# Reshaping a nanobody against a pentapeptide repeat protein

The target is a pentapeptide repeat-containing protein, or possibly one domain of it.

Target sequence: MAEGTFKKVNFKEAVLSKAYAKAADFEGADFSNAVVDRVSFDGSNLKGSIFSNAVLSGTSFVGADLTDSDFTDTYMGEFNLRELCKNPTLKGTNPVTQAPTKESAGCK

Starting nanobody: QVQLQESGGGLVQAGGSLTLSCAVSGLTSSINAMGWFRQAPGKEREFVAAIIKIKDRTYYTDSVKGRFTISRDNAKNTVFLQMNSLKPEDTAVYYCAARQKKGPMTIDGAGSYDYWGQGTQVTVSS

The two are predicted to dock like this:
Amino acid sequence: MAEGTFKKVNFKEAVLSKAYAKAADFEGADFSNAVVDRVSFDGSNLKGSIFSNAVLSGTSFVGADLTDSDFTDTYMGEFNLRELCKNPTLKGTNPVTQAPTKESAGCK
Amino acid sequence: QVQLQESGGGLVQAGGSLTLSCAVSGLTSSINAMGWFRQAPGKEREFVAAIIKIKDRTYYTDSVKGRFTISRDNAKNTVFLQMNSLKPEDTAVYYCAARQKKGPMTIDGAGSYDYWGQGTQVTVSS
């Protein structure tokens, strides 16, 4: 998955544990209800991506573009949430689900 | 409302095993996660293990990985904690917890859980 192109791909309910997804293009990809724990999305394009009800424990988003993403009802550890909320691109509104990005993740 | 009842605690020698059970009753259809926490004397309550409804994914604190296994029996609304290779530092009151509320969840955060049992004592002697 690293450096690949997966724009708007349907990953609903998929199991992607420990996948290498660095520097890839996931713009608009749908990870709803997926198990996406211990995955690296470092440096990936996740603009407009959907993680509704996804399991994200241990997943990294360092340097990822999270603009307009949806993190509604996600599952992660306290440390992982703090790191997610520091990402400066965690902003906007998902064009499909209408979820406000930062609020959907539970960031203060 | 949801009610939780733990059982299976007791006194065990180091190296031994115990299975804790948590019977869940009441309005259980919307429970999306179950967990075990523990509190040793003089310490704060700490996360032990959780199982979430999505694909029955399990999570453990580092000190119990490889020794403890959380599981559930959907037909009986029961969650289990199999504890193997027990150590004196595992001595604590063990609490079952359940989550029904919506919103993002911190799996290891006690504040993410809505319902709690009364606790069961586990004592591991050297």

Residues are numbered sequentially along each chain, without an antibody numbering scheme. The site lies mostly on target loops, including N33 to D37, N53 to S57 and F71 to G77, with helical residues such as E78, L81, S104 and A105 alongside.

All structures and binding effects here are computed predictions, and none is a measurement. Each design makes one substitution in the current lead, the best design so far. The first lead is the starting nanobody, which has no reliable modeled position on the target.

## 1. P104→H

Binder P104, in CDR3, becomes histidine. Without a settled complex, the proline has no known partners. The model says this substitution weakens the interface. The histidine design has no reliable placement either, so no contact can explain the drop, and proline stays.

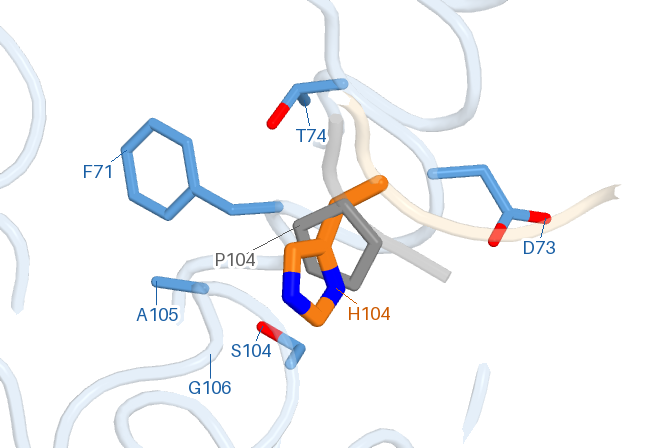
P104→H near target F71, D73 and T74, with the old side chain in gray, the new one in orange and target residues in blue. Here and below, any dashes link polar atoms that lie close in one sampled model; some don't hold up in repeat predictions, and the text doesn't count them.

## 2. I107→K

Binder I107, also in CDR3 and without assignable contacts, becomes a positively charged lysine. The predicted classification is affinity-reducing. The nanobody's position remains uncertain, which leaves the cause open, and isoleucine is kept.

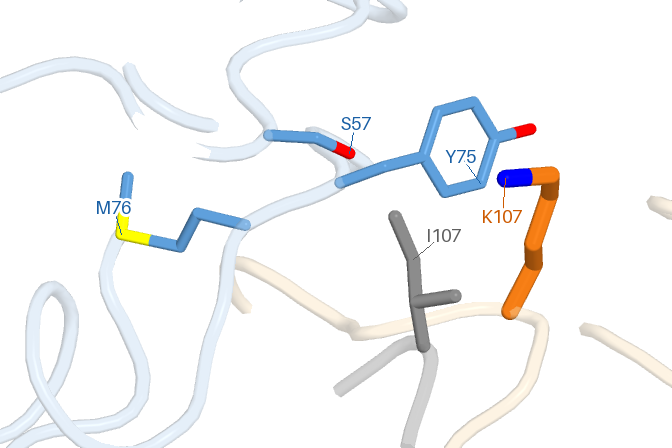
I107→K with target S57, Y75 and M76.

## 3. P104→N

Binder P104, still without known partners, becomes asparagine. Binding to the target rises sharply, per the model, and this design becomes the current lead.

The nanobody now has a well-defined position. N104 hydrogen bonds to target T74 and to the backbone of target F71 and S104. Asparagine's compact amide can both donate and accept hydrogen bonds, which probably lets it anchor CDR3 here. Removing proline's rigid ring seems insufficient by itself, since histidine does that too.

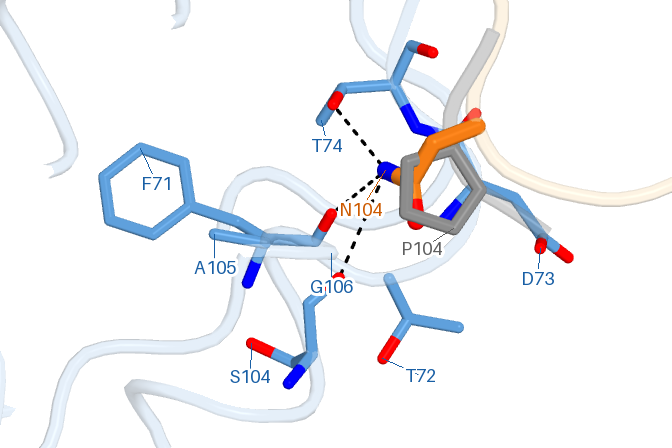
P104→N among target F71, T74 and S104.

## 4. R57→Y

Binder R57, in CDR2, becomes tyrosine. The arginine forms a salt bridge with target D37, hydrogen bonds to S17 and rests against V35, but also lies near the like charge of target R38. With the substitution, the binder is expected to grip more tightly, and Y57 joins the lead.

The tyrosine lies against target V35, D37 and V55 and hydrogen bonds to target D37 and S57. Elsewhere, binder K55 and N104 gain hydrogen bonds to the target backbone, while binder I52 loses target V55 and binder Y59 loses its bond to D37. Covering the valines and relieving the repulsion from R38 plausibly outweigh the lost salt bridge.

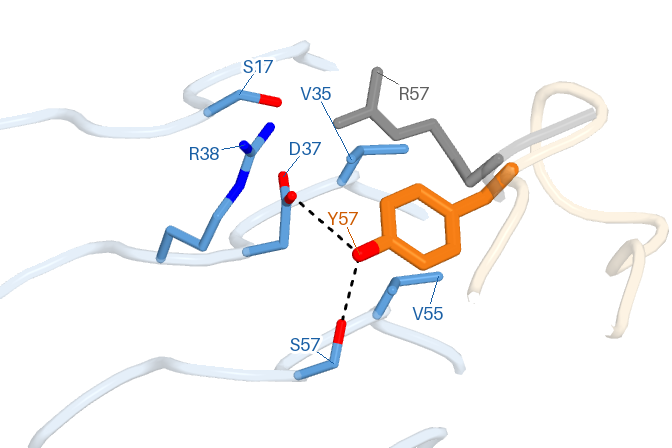
R57→Y with target S17, V35, D37, R38, V55 and S57.

## 5. N104→K

Binder N104 becomes lysine. In the current lead, it hydrogen bonds to target T74 and the backbone of target F71, S104 and G106, and touches A105. I'd call this a big loser for predicted binding, so asparagine stays.

The lysine leans on target L81 and A105 but makes none of those hydrogen bonds. A long, charged side chain seems unable to use the polar groups that a short amide reaches.

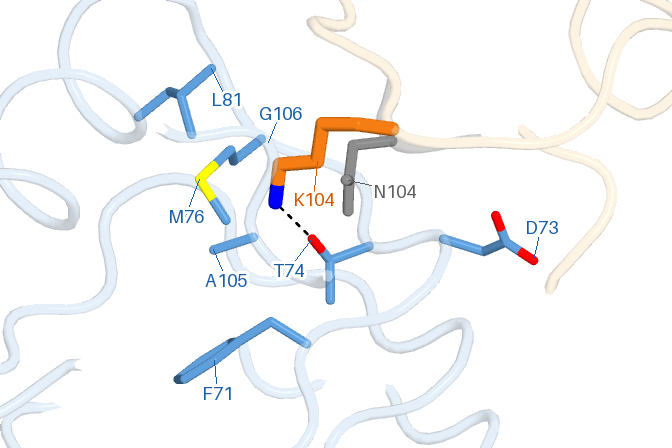
N104→K with target F71, T74, L81, A105 and G106.

## 6. I107→Y

Binder I107 becomes tyrosine. The isoleucine nestles against target Y75 and M76 and forms a backbone-to-backbone hydrogen bond with M76. Following the substitution, the target is predicted to be bound far worse, and the lead is unchanged.

Y107 keeps the backbone bond and touches target S57, M76 and G77, but leaves Y75. CDR2 contacts shift too: binder Y57 loses target D37 as a hydrogen bond partner and no longer covers V55, though other contacts appear. The ring may be too bulky for the space isoleucine fills.

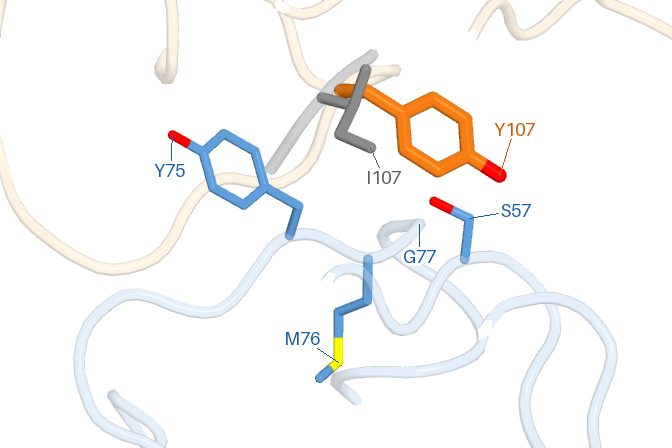
I107→Y with target S57, Y75, M76 and G77.

## 7. I52→Q

Binder I52, a CDR2 residue resting on target Y75, becomes glutamine. The model says this greatly weakens the interface, so isoleucine remains.

The nanobody no longer settles into a dependable position, and there are no new contacts to interpret. A polar amide is probably a poor replacement for a branched hydrocarbon beside the target's aromatic ring.

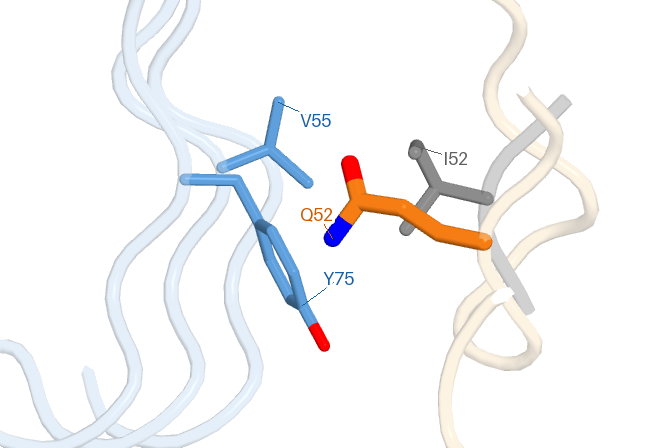
I52→Q with target V55 and Y75.

## 8. G103→A

Binder G103 in CDR3, whose backbone hydrogen bonds to target D73, becomes alanine. The predicted classification is strongly affinity-reducing, and glycine is retained.

A103 only grazes D73. Binder N104 changes some of its backbone partners, and binder M105 loses both its backbone bond to target T74 and its contact with Y75. Glycine can adopt backbone angles that other residues resist, so even an added methyl group may bend this loop out of alignment.

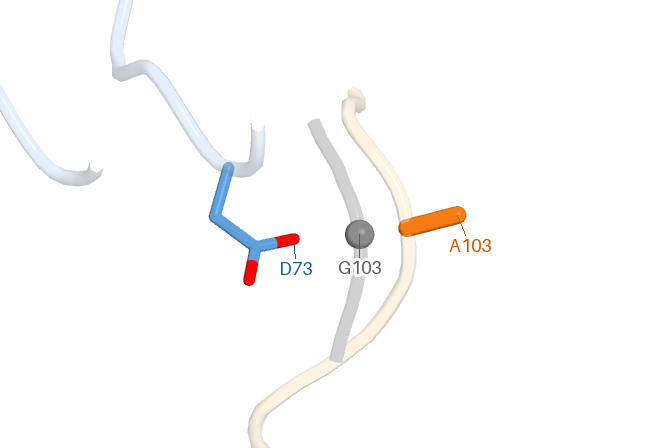
G103→A beside target D73.

## 9. Y57→L

Binder Y57 becomes leucine. The tyrosine covers target V35, D37 and V55 and hydrogen bonds to target D37 and S57. Binding holds about steady, per the model, and the lead keeps tyrosine.

L57 still covers the valines but makes no hydrogen bonds. Among several nearby shifts, binder Y59 picks up a bond to D37. This suggests that tyrosine's own hydrogen bonds are dispensable, and that what it shares with leucine matters more: an uncharged, hydrophobic surface over target V35 and V55.

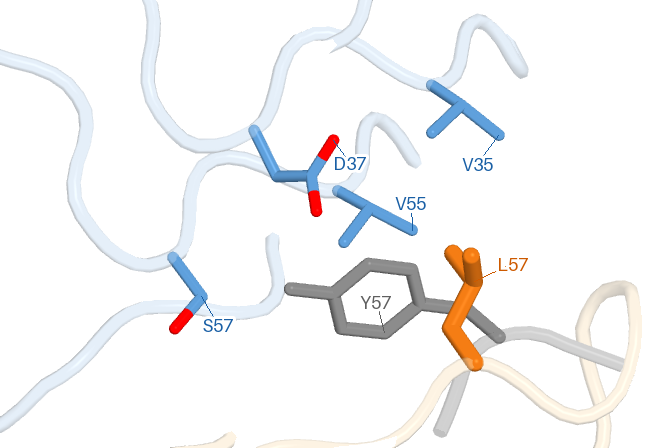
Y57→L with target V35, D37, V55 and S57.

## 10. I54→M

Binder I54, which touches target V55 and Y75 from CDR2, becomes methionine. Once this change is made, the binder is expected to hold the target more tightly, and the design becomes the current lead.

M54 keeps target V55, gives up Y75 and extends across N33, A34 and V35. Its longer, flexible side chain probably follows this surface better than branched isoleucine does. The gain comes despite binder K55 losing its bond to target E13 and binder N104 losing target A105 and G106.

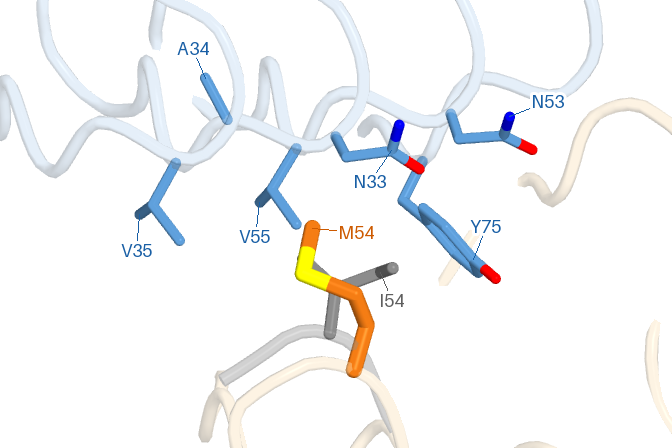
I54→M with target N33, A34, V35, V55 and Y75.

## 11. G103→L

Binder G103, now only in light contact with target D73, becomes leucine. I'd call this a heavy loss for predicted binding, and glycine stays.

Leucine hardly engages D73 either. Binder N104 loses its bond to the target F71 backbone, and binder M105 loses its backbone bond to T74, as it does with alanine at 103. Glycine's value therefore seems to lie in positioning its neighbors.

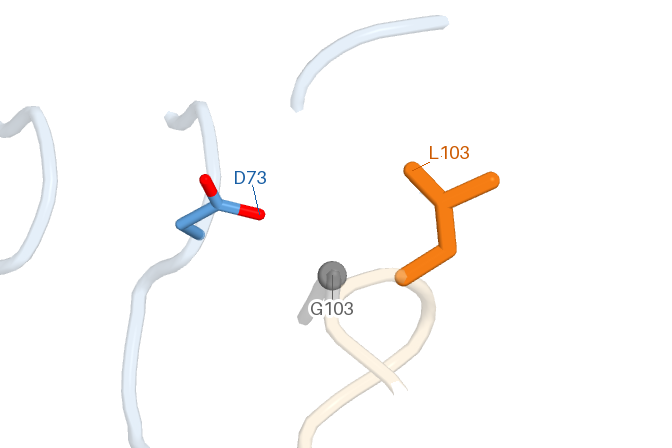
G103→L beside target D73.

## 12. I107→Y

Binder I107 again becomes tyrosine, this time in the lead carrying M54. The isoleucine still touches target Y75 and M76 and bonds to the M76 backbone. The target is predicted to be bound much worse, so the substitution is dropped.

As before, tyrosine keeps the backbone bond and trades target Y75 for S57 and G77. Binder Y57 loses its hydrogen bond to target S57, and contacts gained by binder N104 and T106 do not compensate. A similar result in both backgrounds points to a poor local fit.

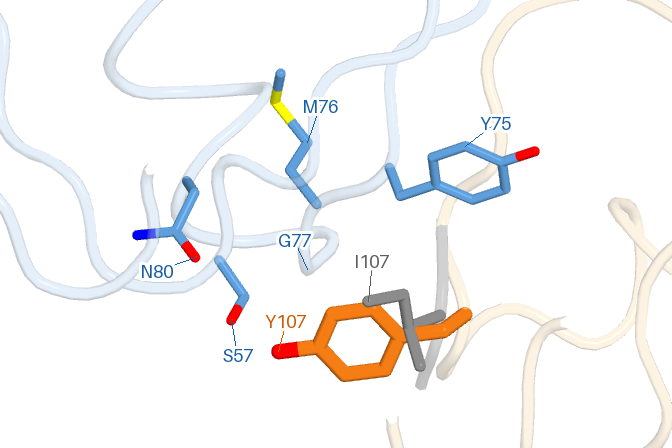
I107→Y with target S57, Y75, M76, G77 and N80.

## 13. M105→F

Binder M105, in CDR3, becomes phenylalanine. The methionine lies against target Y75 while its backbone hydrogen bonds to the backbone of T74 and M76. The model says the interface becomes much weaker, and methionine is kept.

F105 preserves all these interactions, and binder N104 even regains target A105, so the contacts do not explain the loss. A rigid ring may fit less comfortably than a flexible chain.

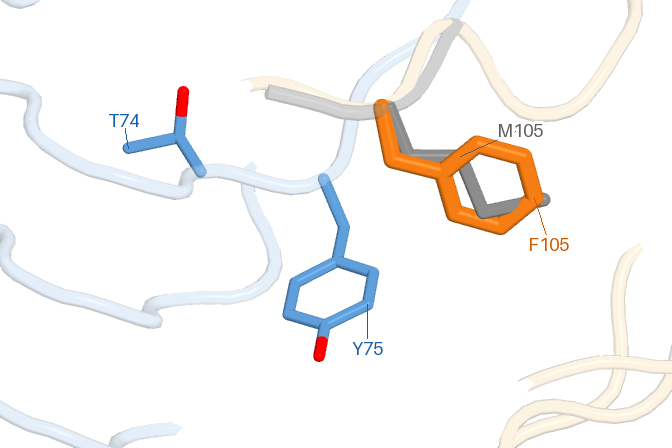
M105→F with target T74 and Y75.

## 14. N104→T

Binder N104, hydrogen bonded to target T74 and the backbone of target F71 and S104, becomes threonine. The predicted classification is affinity-reducing, and asparagine remains.

T104 keeps the same hydrogen bond partners and adds close contact with target T74 and A105, so the contacts offer no clear cause. The penalty is smaller than lysine's, consistent with a preference for short, polar side chains. Asparagine may simply offer better geometry.

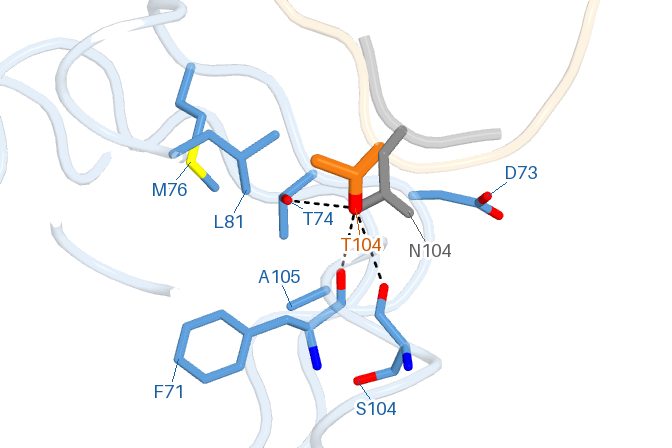
N104→T with target F71, T74, S104 and A105.

## 15. I107→V

Binder I107, against target Y75 and M76, becomes valine, which is one carbon smaller. Binding drops, per the model, and the lead keeps isoleucine.

V107 retains Y75 and the backbone bond to M76, but its side chain no longer rests on M76. With lysine and tyrosine also disfavored, this position appears to need a hydrophobic group of just isoleucine's size and shape.

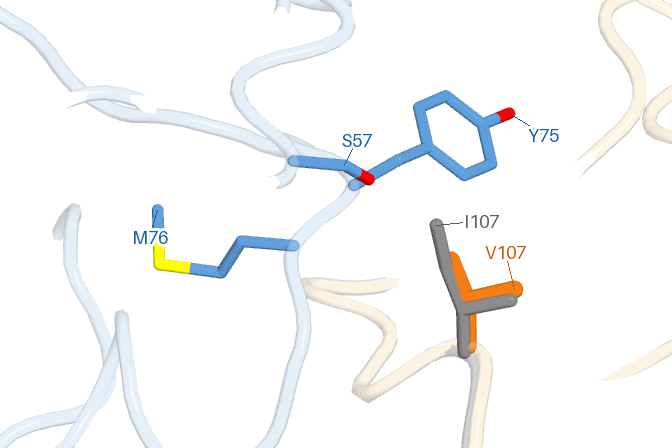
I107→V with target S57, Y75 and M76.

## 16. T106→V

Binder T106, which sits against target E78 in CDR3, becomes valine. The binder is expected to grip more tightly, and V106 enters the lead.

Valine touches the same E78 and nothing changes elsewhere, so the contacts alone do not account for the gain. The substitution replaces a hydroxyl with a methyl while preserving shape. Because threonine makes no hydrogen bond to the target here, a nonpolar group may be easier to shield from water.

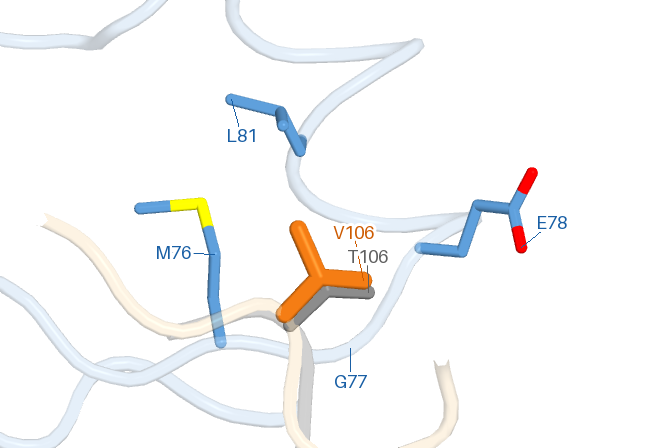
T106→V with target M76, G77, E78 and L81.

## 17. I52→R

Binder I52, still resting on target Y75, becomes arginine. I'd call this a major setback for predicted binding, so isoleucine stays.

R52 touches target V55 and Y75 and hydrogen bonds to the N53 backbone. However, binder M54 loses target N33, V35 and V55. Arginine seems to gain contacts at its neighbor's expense, and together with glutamine it suggests that long, polar side chains do not suit this position.

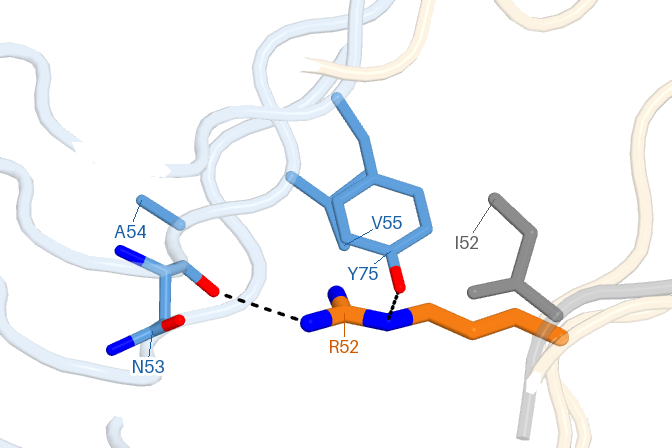
I52→R with target N53, V55 and Y75.

## 18. Y59→L

Binder Y59, which lies against target S57 from CDR2, becomes leucine. The target is predicted to be bound about as well as by the current lead, which keeps tyrosine.

L59 only brushes S57, while binder M54 gains contact with target Y75. Either the tyrosine contributes little or that small rearrangement offsets its loss.

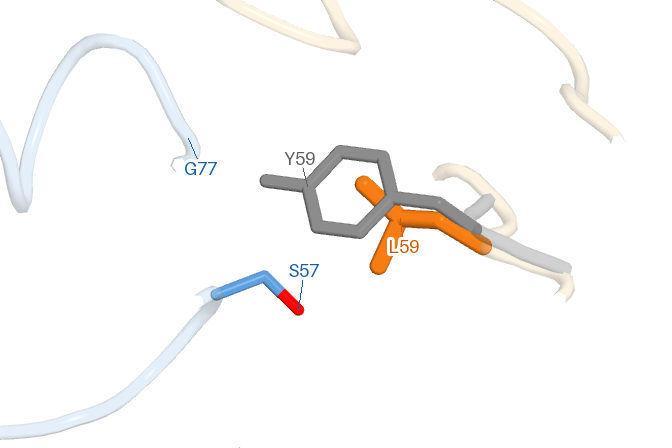
Y59→L with target S57 and G77.

## The best design

The best design carries I54→M, R57→Y, P104→N and T106→V. It has a well-defined modeled interface and is predicted to bind far better than the start.

Final sequence: QVQLQESGGGLVQAGGSLTLSCAVSGLTSSINAMGWFRQAPGKEREFVAAIIKMKDYTYYTDSVKGRFTISRDNAKNTVFLQMNSLKPEDTAVYYCAARQKKGNMVIDGAGSYDYWGQGTQVTVSS

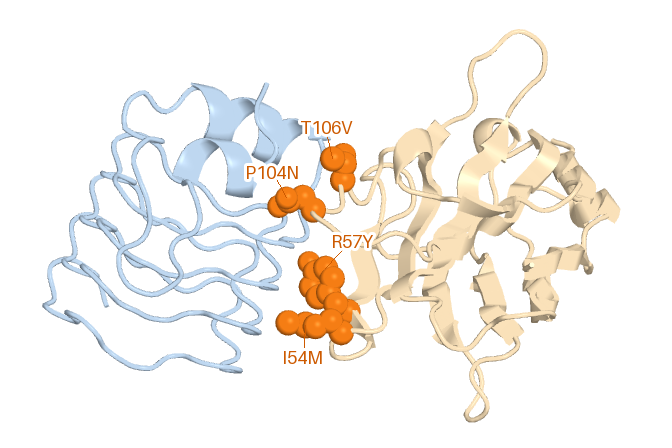
The whole final complex, with the target in pale blue, the binder in pale orange and side chains that differ from the start as orange spheres.

## What this target wants from a binder

The predictions favor a CDR3 whose backbone pairs with target T74 and M76, through binder M105 and I107. Ahead of these, they favor glycine at binder position 103 and asparagine at 104, whose short amide reaches target T74 and the backbone of target F71 and S104. Binder positions 105 to 107 do best with closely fitted nonpolar side chains: methionine on target Y75, valine against E78, and isoleucine on Y75 and M76. Binder D108 touches target G77 and bonds to the E78 backbone despite their like charges, but no design tests it.

In CDR2, the predictions favor hydrophobic coverage: isoleucine at 52 on target Y75, methionine at 54 across target N33 to V35 and V55, and tyrosine or leucine at 57 over the target's valines. Position 59 accepts either tyrosine or leucine.

The models argue against a side chain at 103, long polar residues at 52, arginine at 57, lysine at 104 or 107, aromatic rings at 105 or 107, and shortening 107. Extra contacts often come with weaker predicted binding here, so judge each substitution by its fit and by what happens to its neighbors.